# Nanobody design against a YHS domain protein from Dinghuibacter

The target was a YHS domain-containing protein from Dinghuibacter, and the sequence used may represent just one domain of it. The binding site centered on a largely hydrophobic loop, with a short helix and part of the N-terminal stretch alongside.

Target sequence: MKQLLTAGALVLMLASCFTPDKQPVATPSSNNMDTVKTYAVSLLDNTKDPFCGMPAGAGMTDTIHLNGKVIGFCSKECKEGFLKDPKGHPVTYK

Starting nanobody (VHH): QVQLVESGGGLVQAGGSLRLSCAASGSISSDYSVGWYRQAPGKQRDFLAVITPSGSTLYADSVKGRFTISRDNAKNTAYLQMNSLKVEDTAVYYCAAGNPSYDGYFYWGQGTQVTVSS

Folding the sequences together gives this model.
């Protein structure tokens, strides 16, 4: 029986703290998303889509102007849902 | 850093079902909301569903009653169960995760194709 397998000795690296190169922050993996135009967060007065709750940084693709504010939505469907019942979906402003 | 990977897409006949998974390679902490979206060629991105950290859910009217979002925080995974699929559901499906308490950072998956044939 003399199988002195030191193969295990080489695997001790790695589990570790390697920071992945620039993991996609909604960019490289979103090649299918390249056609989705989004508003810069600085142009929006809300911090999150009032219908679905997603943060403004998720990429707001639609807006309305309401009482001098620019309110961003993550999709047309969220804007339509908000407009059906604005009181039921309070806007969180910056 | 979080990396999201969708799986479970494919070809299915109308009336059929699929379950999509959105697995995170980092912590989808209990503070993150997870959402599902889709985009068909030449169309805008559509919202489908979101599940909050507390487990509350919200659905787009177009999928309410047919789609169910859920999450398993122990597995860092969210799911979209899609029943009664229609040809109009054909699209690339994306999951997204974000922490509303942060400055709007949000993570997107690469997308998974769902094709519904008649």
């Amino acid at each position: 029986m003399k199988q002195l397998l030191t193969a295990g000795a080489l695997v001790l690296m790695l589990a570790s703290c390697f920071t992945p190169d620039k993991q996609p922050v909604a960019t490289p993996s979103s090649n299918n998303m390249d056609t989705v135009k989004t508003y810069a967060v600085s142009l929006l007065d809300n911090t999150k889509d009032p219908f679905c709750g997603m943060p403004a940084g998720a990429g707001m693709t639609d807006t309305i102007h309401l009482n001098g504010k620019v309110i961003g939505f993550c999709s047309k469907e969220c804007k339509e849902g908000f407009l059906k019942d604005p009181k039921g979906h309070p806007v969180t402003y910056k | 850093q979080v990396q999201l990977v969708e799986s479970g897409g494919g070809l299915v006949q109308a009336g059929g079902s699929l379950r999509l998974s959105c697995a995170a390679s980092g912590s989808i902490s209990s503070d993150y909301s997870v959402g599902w979206y889709r985009q068909a060629p030449g169309k805008q991105r559509d919202f489908l569903a979101v599940i909050t950290p507390s487990g509350s859910t919200l659905y787009a009217d177009s999928v309410k009653g047919r789609f169910t979002i859920s999450r398993d925080n122990a597995k860092n995974t969210a799911y979209l169960q899609m029943n009664s699929l229609k040809v109009e559901d054909t699209a690339v499906y994306y999951c997204a995760a974000g922490n509303p308490s942060y400055d709007g950072y949000f993570y997107w998956g690469q997308g998974t194709q769902v094709t519904v044939s008649s």

All structures here were predicted, and every effect on binding was inferred by computation from those models, with nothing measured. Numbering runs sequentially along each chain and follows no antibody scheme.

The starting binder relied heavily on its framework. Its Y37 rested on target M54 and C74, F47 on target F51, C52 and C78, and Y94 and W108 on target M33. Binder R45 hydrogen-bonded to the backbone of target G59 and C74, while D61 formed a salt bridge with target K84. From the CDRs, V50 met target C52, L58 met target F51, and F106 covered target M54, P55 and A58.

Each candidate was made from the best design up to that point, called the reference, and compared with it. Swaps were always in the binder and were carried forward only when the candidate came out ahead.

## CDR3 over target M54, P55 and A58

The first candidate combined G104P and F106D, and it underperformed in silico. In the reference, binder G104 only grazed target P55, whereas F106 lay across target M54, P55 and A58. The candidate could not be placed reliably on the target. A carboxylate is a poor partner for that nonpolar patch, and proline restricts a loop's backbone, so either swap could have been responsible.

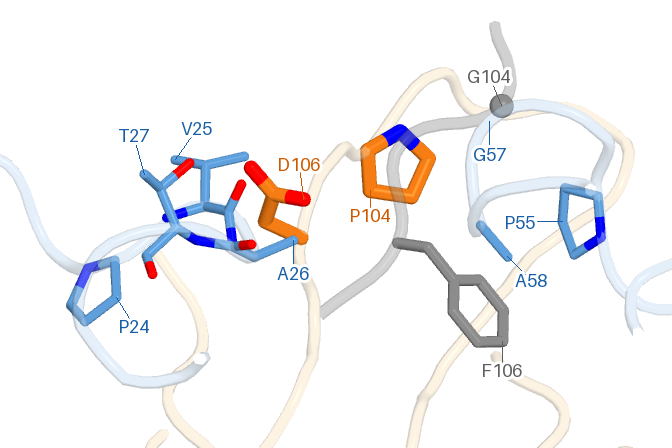
G104P and F106D laid onto the earlier pose near target P55, G57 and A58, with old side chains gray, new ones orange and target residues blue. Only one of the repeated predictions is pictured each time, with dashes for its possible hydrogen bonds; the text counts only contacts that most of the models share.

With F106Y alone, predicted affinity was essentially unchanged. Tyrosine covered the same target residues as phenylalanine, suggesting that the ring did the work and the hydroxyl was simply tolerated. Binder Q39 gained a hydrogen bond to target T35 and binder L58 reached target H89, but neither brought a net benefit.

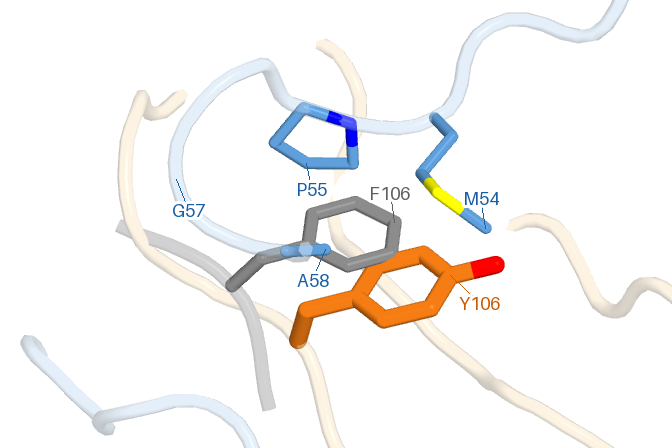
F106Y beside target M54, P55, G57 and A58.

## The three CDRs around the target's central loop

S33F, in CDR1, was strongly disfavored by the calculation. The serine had made no consistent contact with the target, and the phenylalanine version yielded no dependable complex. The ring may have crowded neighboring binder loops or the approaching target, although the contacts did not reveal the cause.

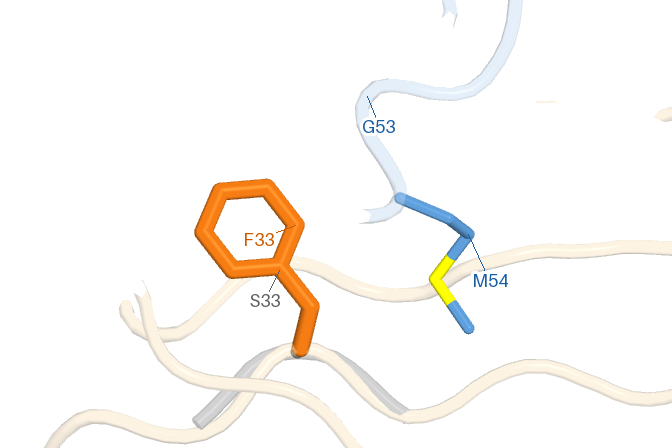
S33F laid onto the earlier pose near target G53 and M54.

Pairing P100V with F106Y left the candidate level with the reference in silico. The binder shifted on the target, and position 100 exchanged a glancing contact with target G53 for an equally faint one with target K48. Y106 held target M54 and A58 but no longer P55. The pair was accommodated without any evident gain.

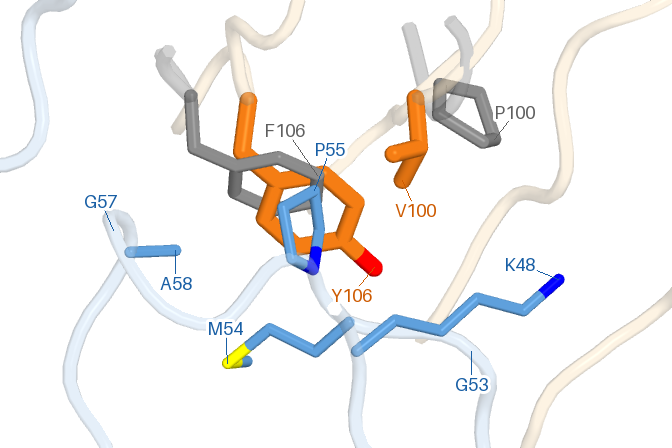
P100V and F106Y with target K48, G53, M54, P55 and A58.

Predicted affinity fell sharply with V50F in CDR2. The valine had sat against target C52, and no trustworthy binding arrangement emerged once it was replaced. Both side chains are hydrophobic, so size or shape was the likely problem: a space that suited valine may have had no room for a ring.

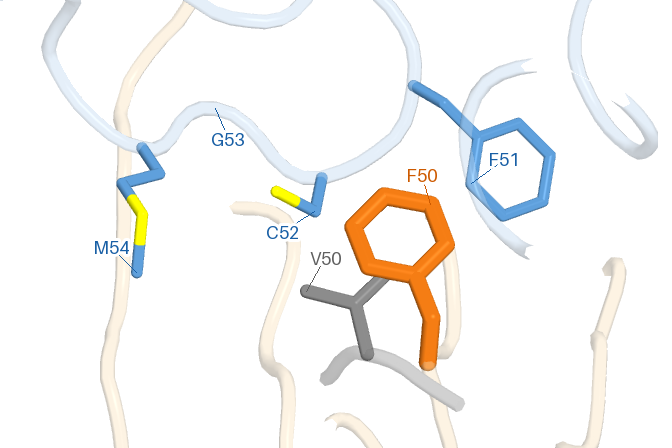
V50F next to target F51, C52, G53 and M54.

G98H, at the base of CDR3, underperformed by a wide margin in silico. The glycine had no lasting target contact, and the histidine candidate could not be positioned with confidence. One possible reason was that a polar imidazole came close to the nonpolar surface around target P55 without finding a hydrogen-bonding partner.

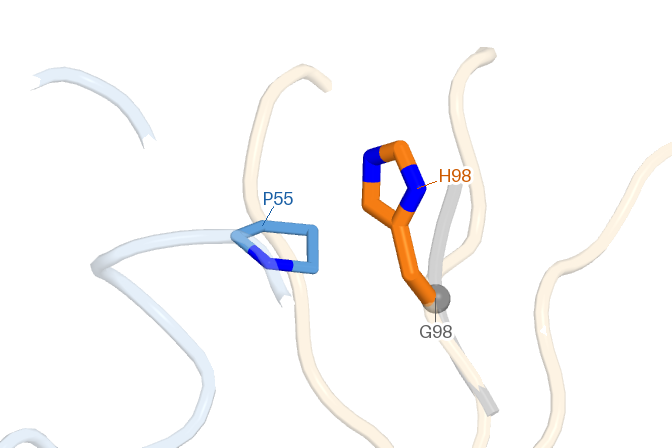
G98H laid onto the earlier pose near target P55.

The calculation disfavored L58M. Binder L58 had leaned on the ring of target F51, and with methionine the placement of the binder became uncertain. The contacts offered no explanation for why so conservative a swap mattered, but they showed no advantage for a more flexible hydrophobic chain here.

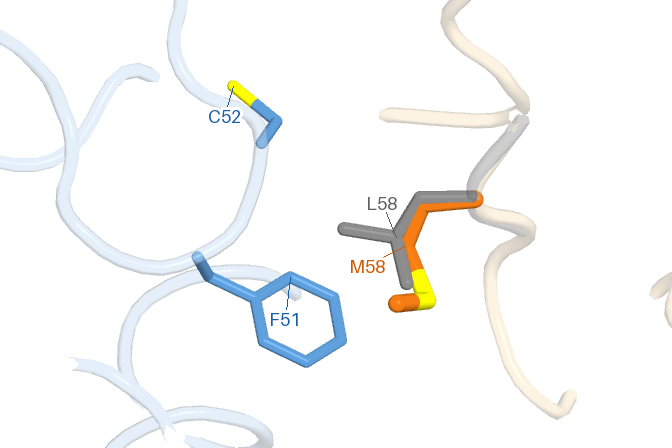
L58M laid onto the earlier pose beside target F51 and C52.

S56T made no appreciable difference to predicted affinity. Neither serine nor threonine engaged the target consistently at this CDR2 position, so the added methyl group presumably faced solvent.

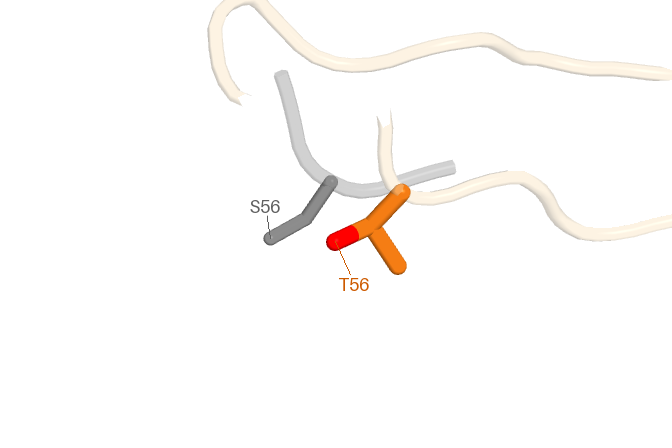
S56T, with no target residue close enough to be drawn.

## Along CDR3, near target G53 and P55

For N99I, predicted affinity dropped steeply. The asparagine had only brushed target P55, yet the isoleucine candidate had no reliable binding geometry. So slight a contact could hardly account for the loss. Asparagine may instead have supported the shape of CDR3, through its polar side chain or its backbone preferences.

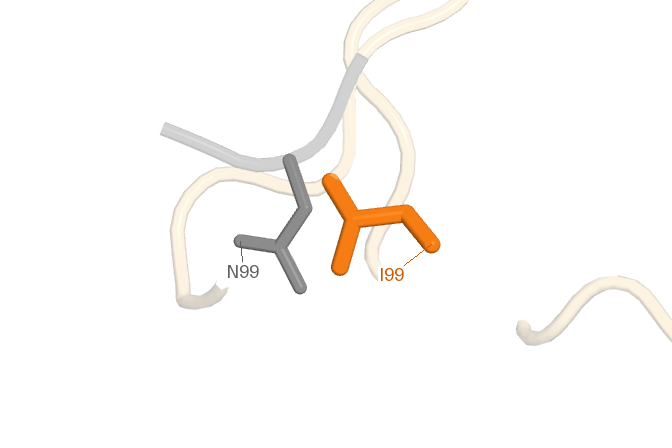
N99I laid onto the earlier pose, with no target residue close enough to be drawn.

P100L was also heavily disfavored by the calculation. The proline had made only marginal contact with target G53, and leucine left the complex poorly defined. Since valine had been tolerated here alongside F106Y, loss of proline's rigidity seemed an incomplete explanation. Leucine's longer reach may have been harder to fit.

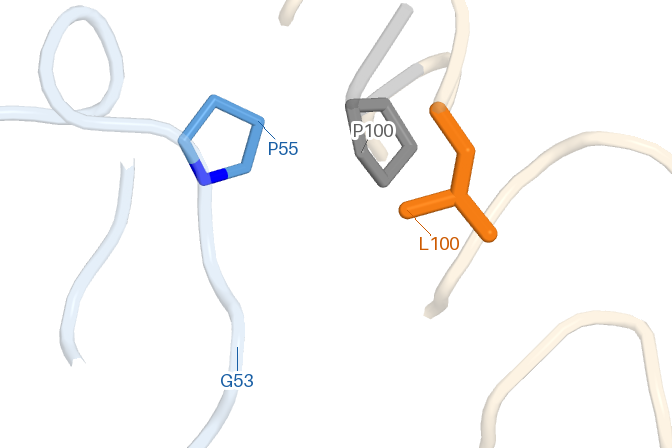
P100L laid onto the earlier pose near target G53 and P55.

Y107F performed about as well as the reference in silico. The tyrosine had no regular partner on the target, while the phenylalanine grazed target Q23 in a shifted complex where binder L58 also reached target H89. The hydroxyl appeared dispensable, but removing it earned nothing.

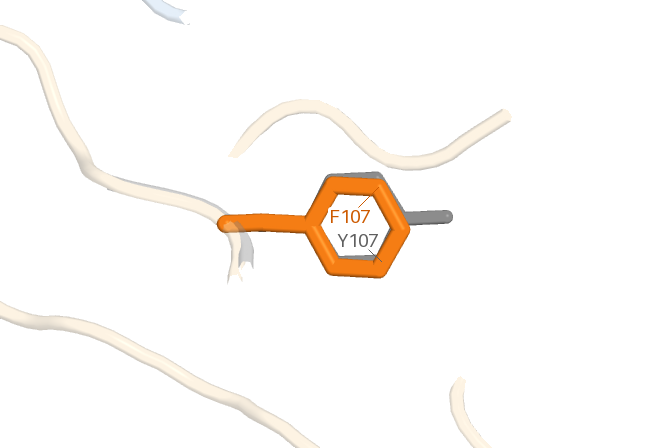
Y107F with the old binder laid onto the new pose and no target residue close enough to be drawn.

Predicted affinity fell when N99M and F106I were introduced together. Binder N99 had skimmed target P55 and F106 had covered target M54, P55 and A58, but the candidate gave no credible complex. The result agreed with the earlier sensitivity of position 99, though the two swaps could not be separated.

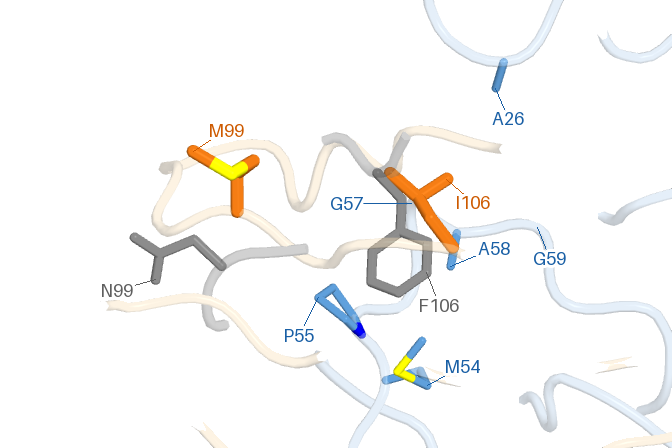
N99M and F106I laid onto the earlier pose near target M54, P55, G57 and A58.

The combination of G104V and F106Y outperformed the reference in silico. Like the glycine before it, V104 only grazed target P55, and Y106 kept the phenylalanine's contacts with target M54, P55 and A58. Elsewhere, binder D46 settled against target E77 and binder L58 against target H89.

Because F106Y alone had been neutral, the gain pointed to G104V, by itself or in concert with the tyrosine. The local contacts did not explain it, but valine may have limited the flexibility of CDR3 in a useful way. Both swaps entered the new reference.

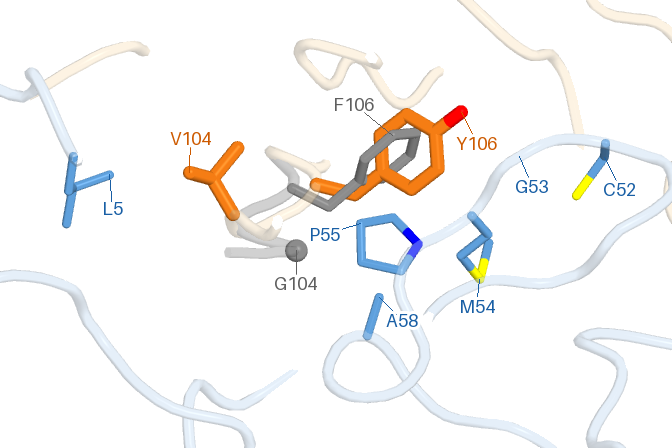
G104V and F106Y near target M54, P55 and A58, with the old binder laid onto the new pose.

With G98F, predicted affinity rose markedly. Where glycine had offered no steady contact, the phenylalanine ring lay along target C52, G53, M54 and P55. Hydrogen bonds also appeared from the backbone of binder F47 to target E77, from the backbone of binder P100 to target K48, and from binder W108 to the backbone of target A58.

The ring probably filled an empty space against the hydrophobic loop and helped the surrounding interface settle. Histidine had fared very differently at this position, suggesting that bulk alone was insufficient and that a nonpolar surface mattered. G98F was carried forward.

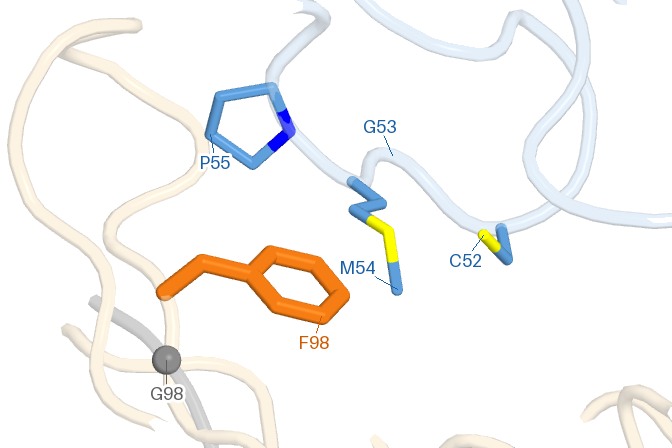
G98F against target C52, G53, M54 and P55.

## The flanks and center of the target's F51 to P55 loop

Y106Q underperformed badly in silico. In the current reference, binder Y106 contacted target V25, P55, G57 and A58 and hydrogen-bonded to the G57 backbone. Glutamine retained only A58, and the binder moved.

Binder Q39 and Q44 found new hydrogen bonds to the backbone of target D34 and K37, respectively. However, binder F98 lost target C52, and both the D46 contact and the F47 hydrogen bond with target E77 disappeared. A flexible polar side chain seemed unable to hold this edge in place, and peripheral hydrogen bonds did not compensate.

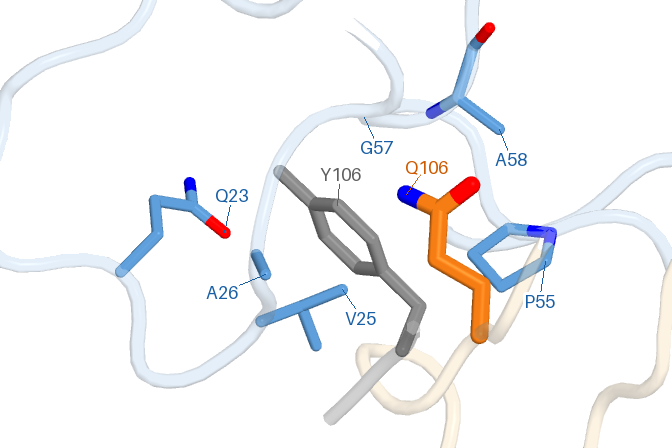
Y106Q near target V25, P55, G57 and A58.

The calculation strongly disfavored L58M combined with F98R. Binder L58 had rested on target F51 and F98 on target C52 through P55, and the candidate could not be docked convincingly. Burying arginine's charge against that loop would plausibly be costly, but L58M had already been unfavorable alone, so the loss could not be assigned to arginine.

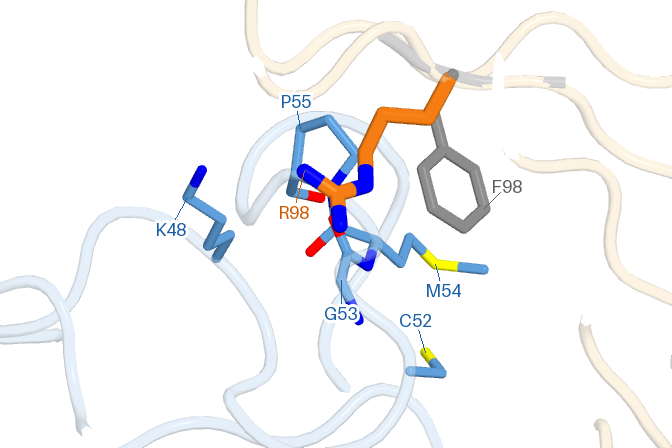
F98R laid onto the earlier pose near target K48, C52, G53, M54 and P55.

Predicted affinity held roughly steady with Y106V. Valine gave up the tyrosine's contacts with target V25 and G57, including the hydrogen bond, but covered target M54, P55 and A58. Binder Y94 gained a hydrogen bond to the backbone of target N32, while binder Y37 lost target C74 and W108 lost its hydrogen bond to target A58. Set beside glutamine, valine suggested that nonpolar coverage mattered more here than a ring or a hydroxyl. The reference kept Y106.

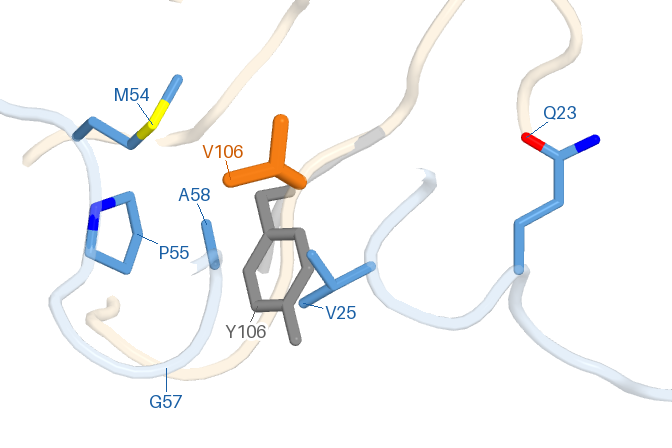
Y106V with target V25, M54, P55, G57 and A58.

L58K was favored by the calculation. Leucine had offered target F51 only nonpolar contact. Lysine preserved that contact, also lay against target H89, and formed hydrogen bonds to both H89 and the F51 backbone. Its hydrocarbon stem could apparently stand in for leucine while its amino group reached polar partners, which methionine could not have engaged in the same way. The swap joined the reference.

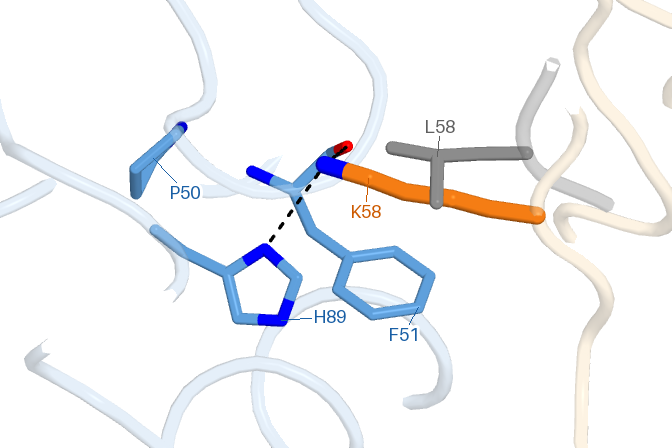
L58K beside target P50, F51 and H89.

F98T together with Y105R neither outperformed nor underperformed in silico. Threonine kept target M54 and P55 but lost the phenylalanine's contacts with target C52 and G53. Binder Y37 took up contact with target C52 as binder V50 released it. At position 105, arginine only brushed target P55, as tyrosine had.

A smaller side chain at 98 was therefore workable in this setting, perhaps because threonine's methyl group still covered part of the loop. Whether Y105R offset a loss remained unknown, and neither swap was kept.

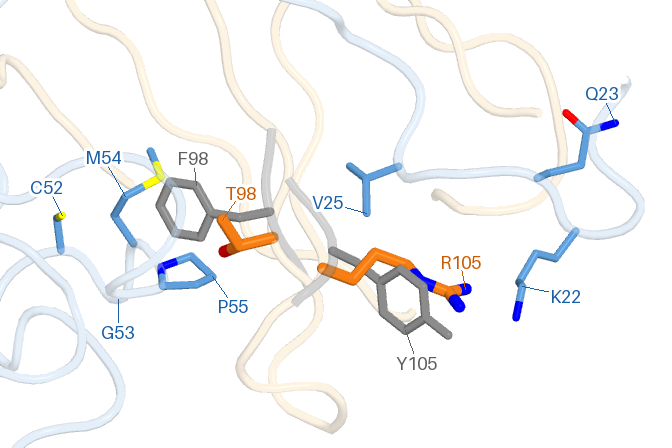
F98T and Y105R near target Q23, V25, C52, G53, M54 and P55.

## The assembled interface

The best design overall carried L58K, G98F, G104V and F106Y. It greatly outperformed the starting nanobody in silico, and its interface was predicted with confidence.

Final sequence: QVQLVESGGGLVQAGGSLRLSCAASGSISSDYSVGWYRQAPGKQRDFLAVITPSGSTKYADSVKGRFTISRDNAKNTAYLQMNSLKVEDTAVYYCAAFNPSYDVYYYWGQGTQVTVSS

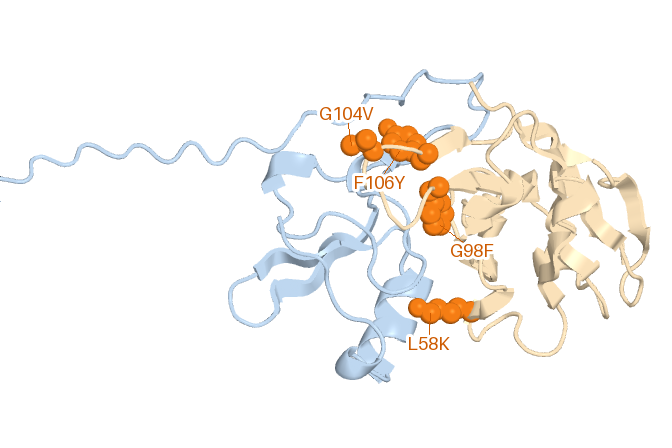
The whole final complex, with the target pale blue, the binder pale orange and the side chains that differ from the start as orange spheres.

The predictions favored a binder that covered the target's F51 to P55 loop with well-fitted, mostly nonpolar side chains. Phenylalanine at binder position 98 accounted for the largest gain, although threonine was tolerated alongside Y105R. Position 106 suited phenylalanine, tyrosine or valine over target P55 and A58, and position 50 suited a compact valine against target C52. At the rim, lysine at 58 was preferred, with its stem on target F51 and its tip making hydrogen bonds. Valine at 104 was favored in company with Y106.

The framework supplied the rest of the modelled interface, though it was never varied. Binder Y37, F47, Y94 and W108 provided aromatic surfaces for target M54, F51, C52 and M33. Binder R45 hydrogen-bonded to the target backbone, and D46 and D61 paired with target K76 and K84, respectively.

The calculations argued against phenylalanine at binder positions 33 and 50, methionine at 58, histidine at 98, isoleucine at 99, leucine at 100 and glutamine at 106. Charged residues at 98 and 106 also looked risky, although they were tried only in pairs of swaps. Overall, the predictions favored close nonpolar cover at the center, hydrogen bonds at the rim, and caution with CDR residues that made little contact but may have shaped the binder's loops.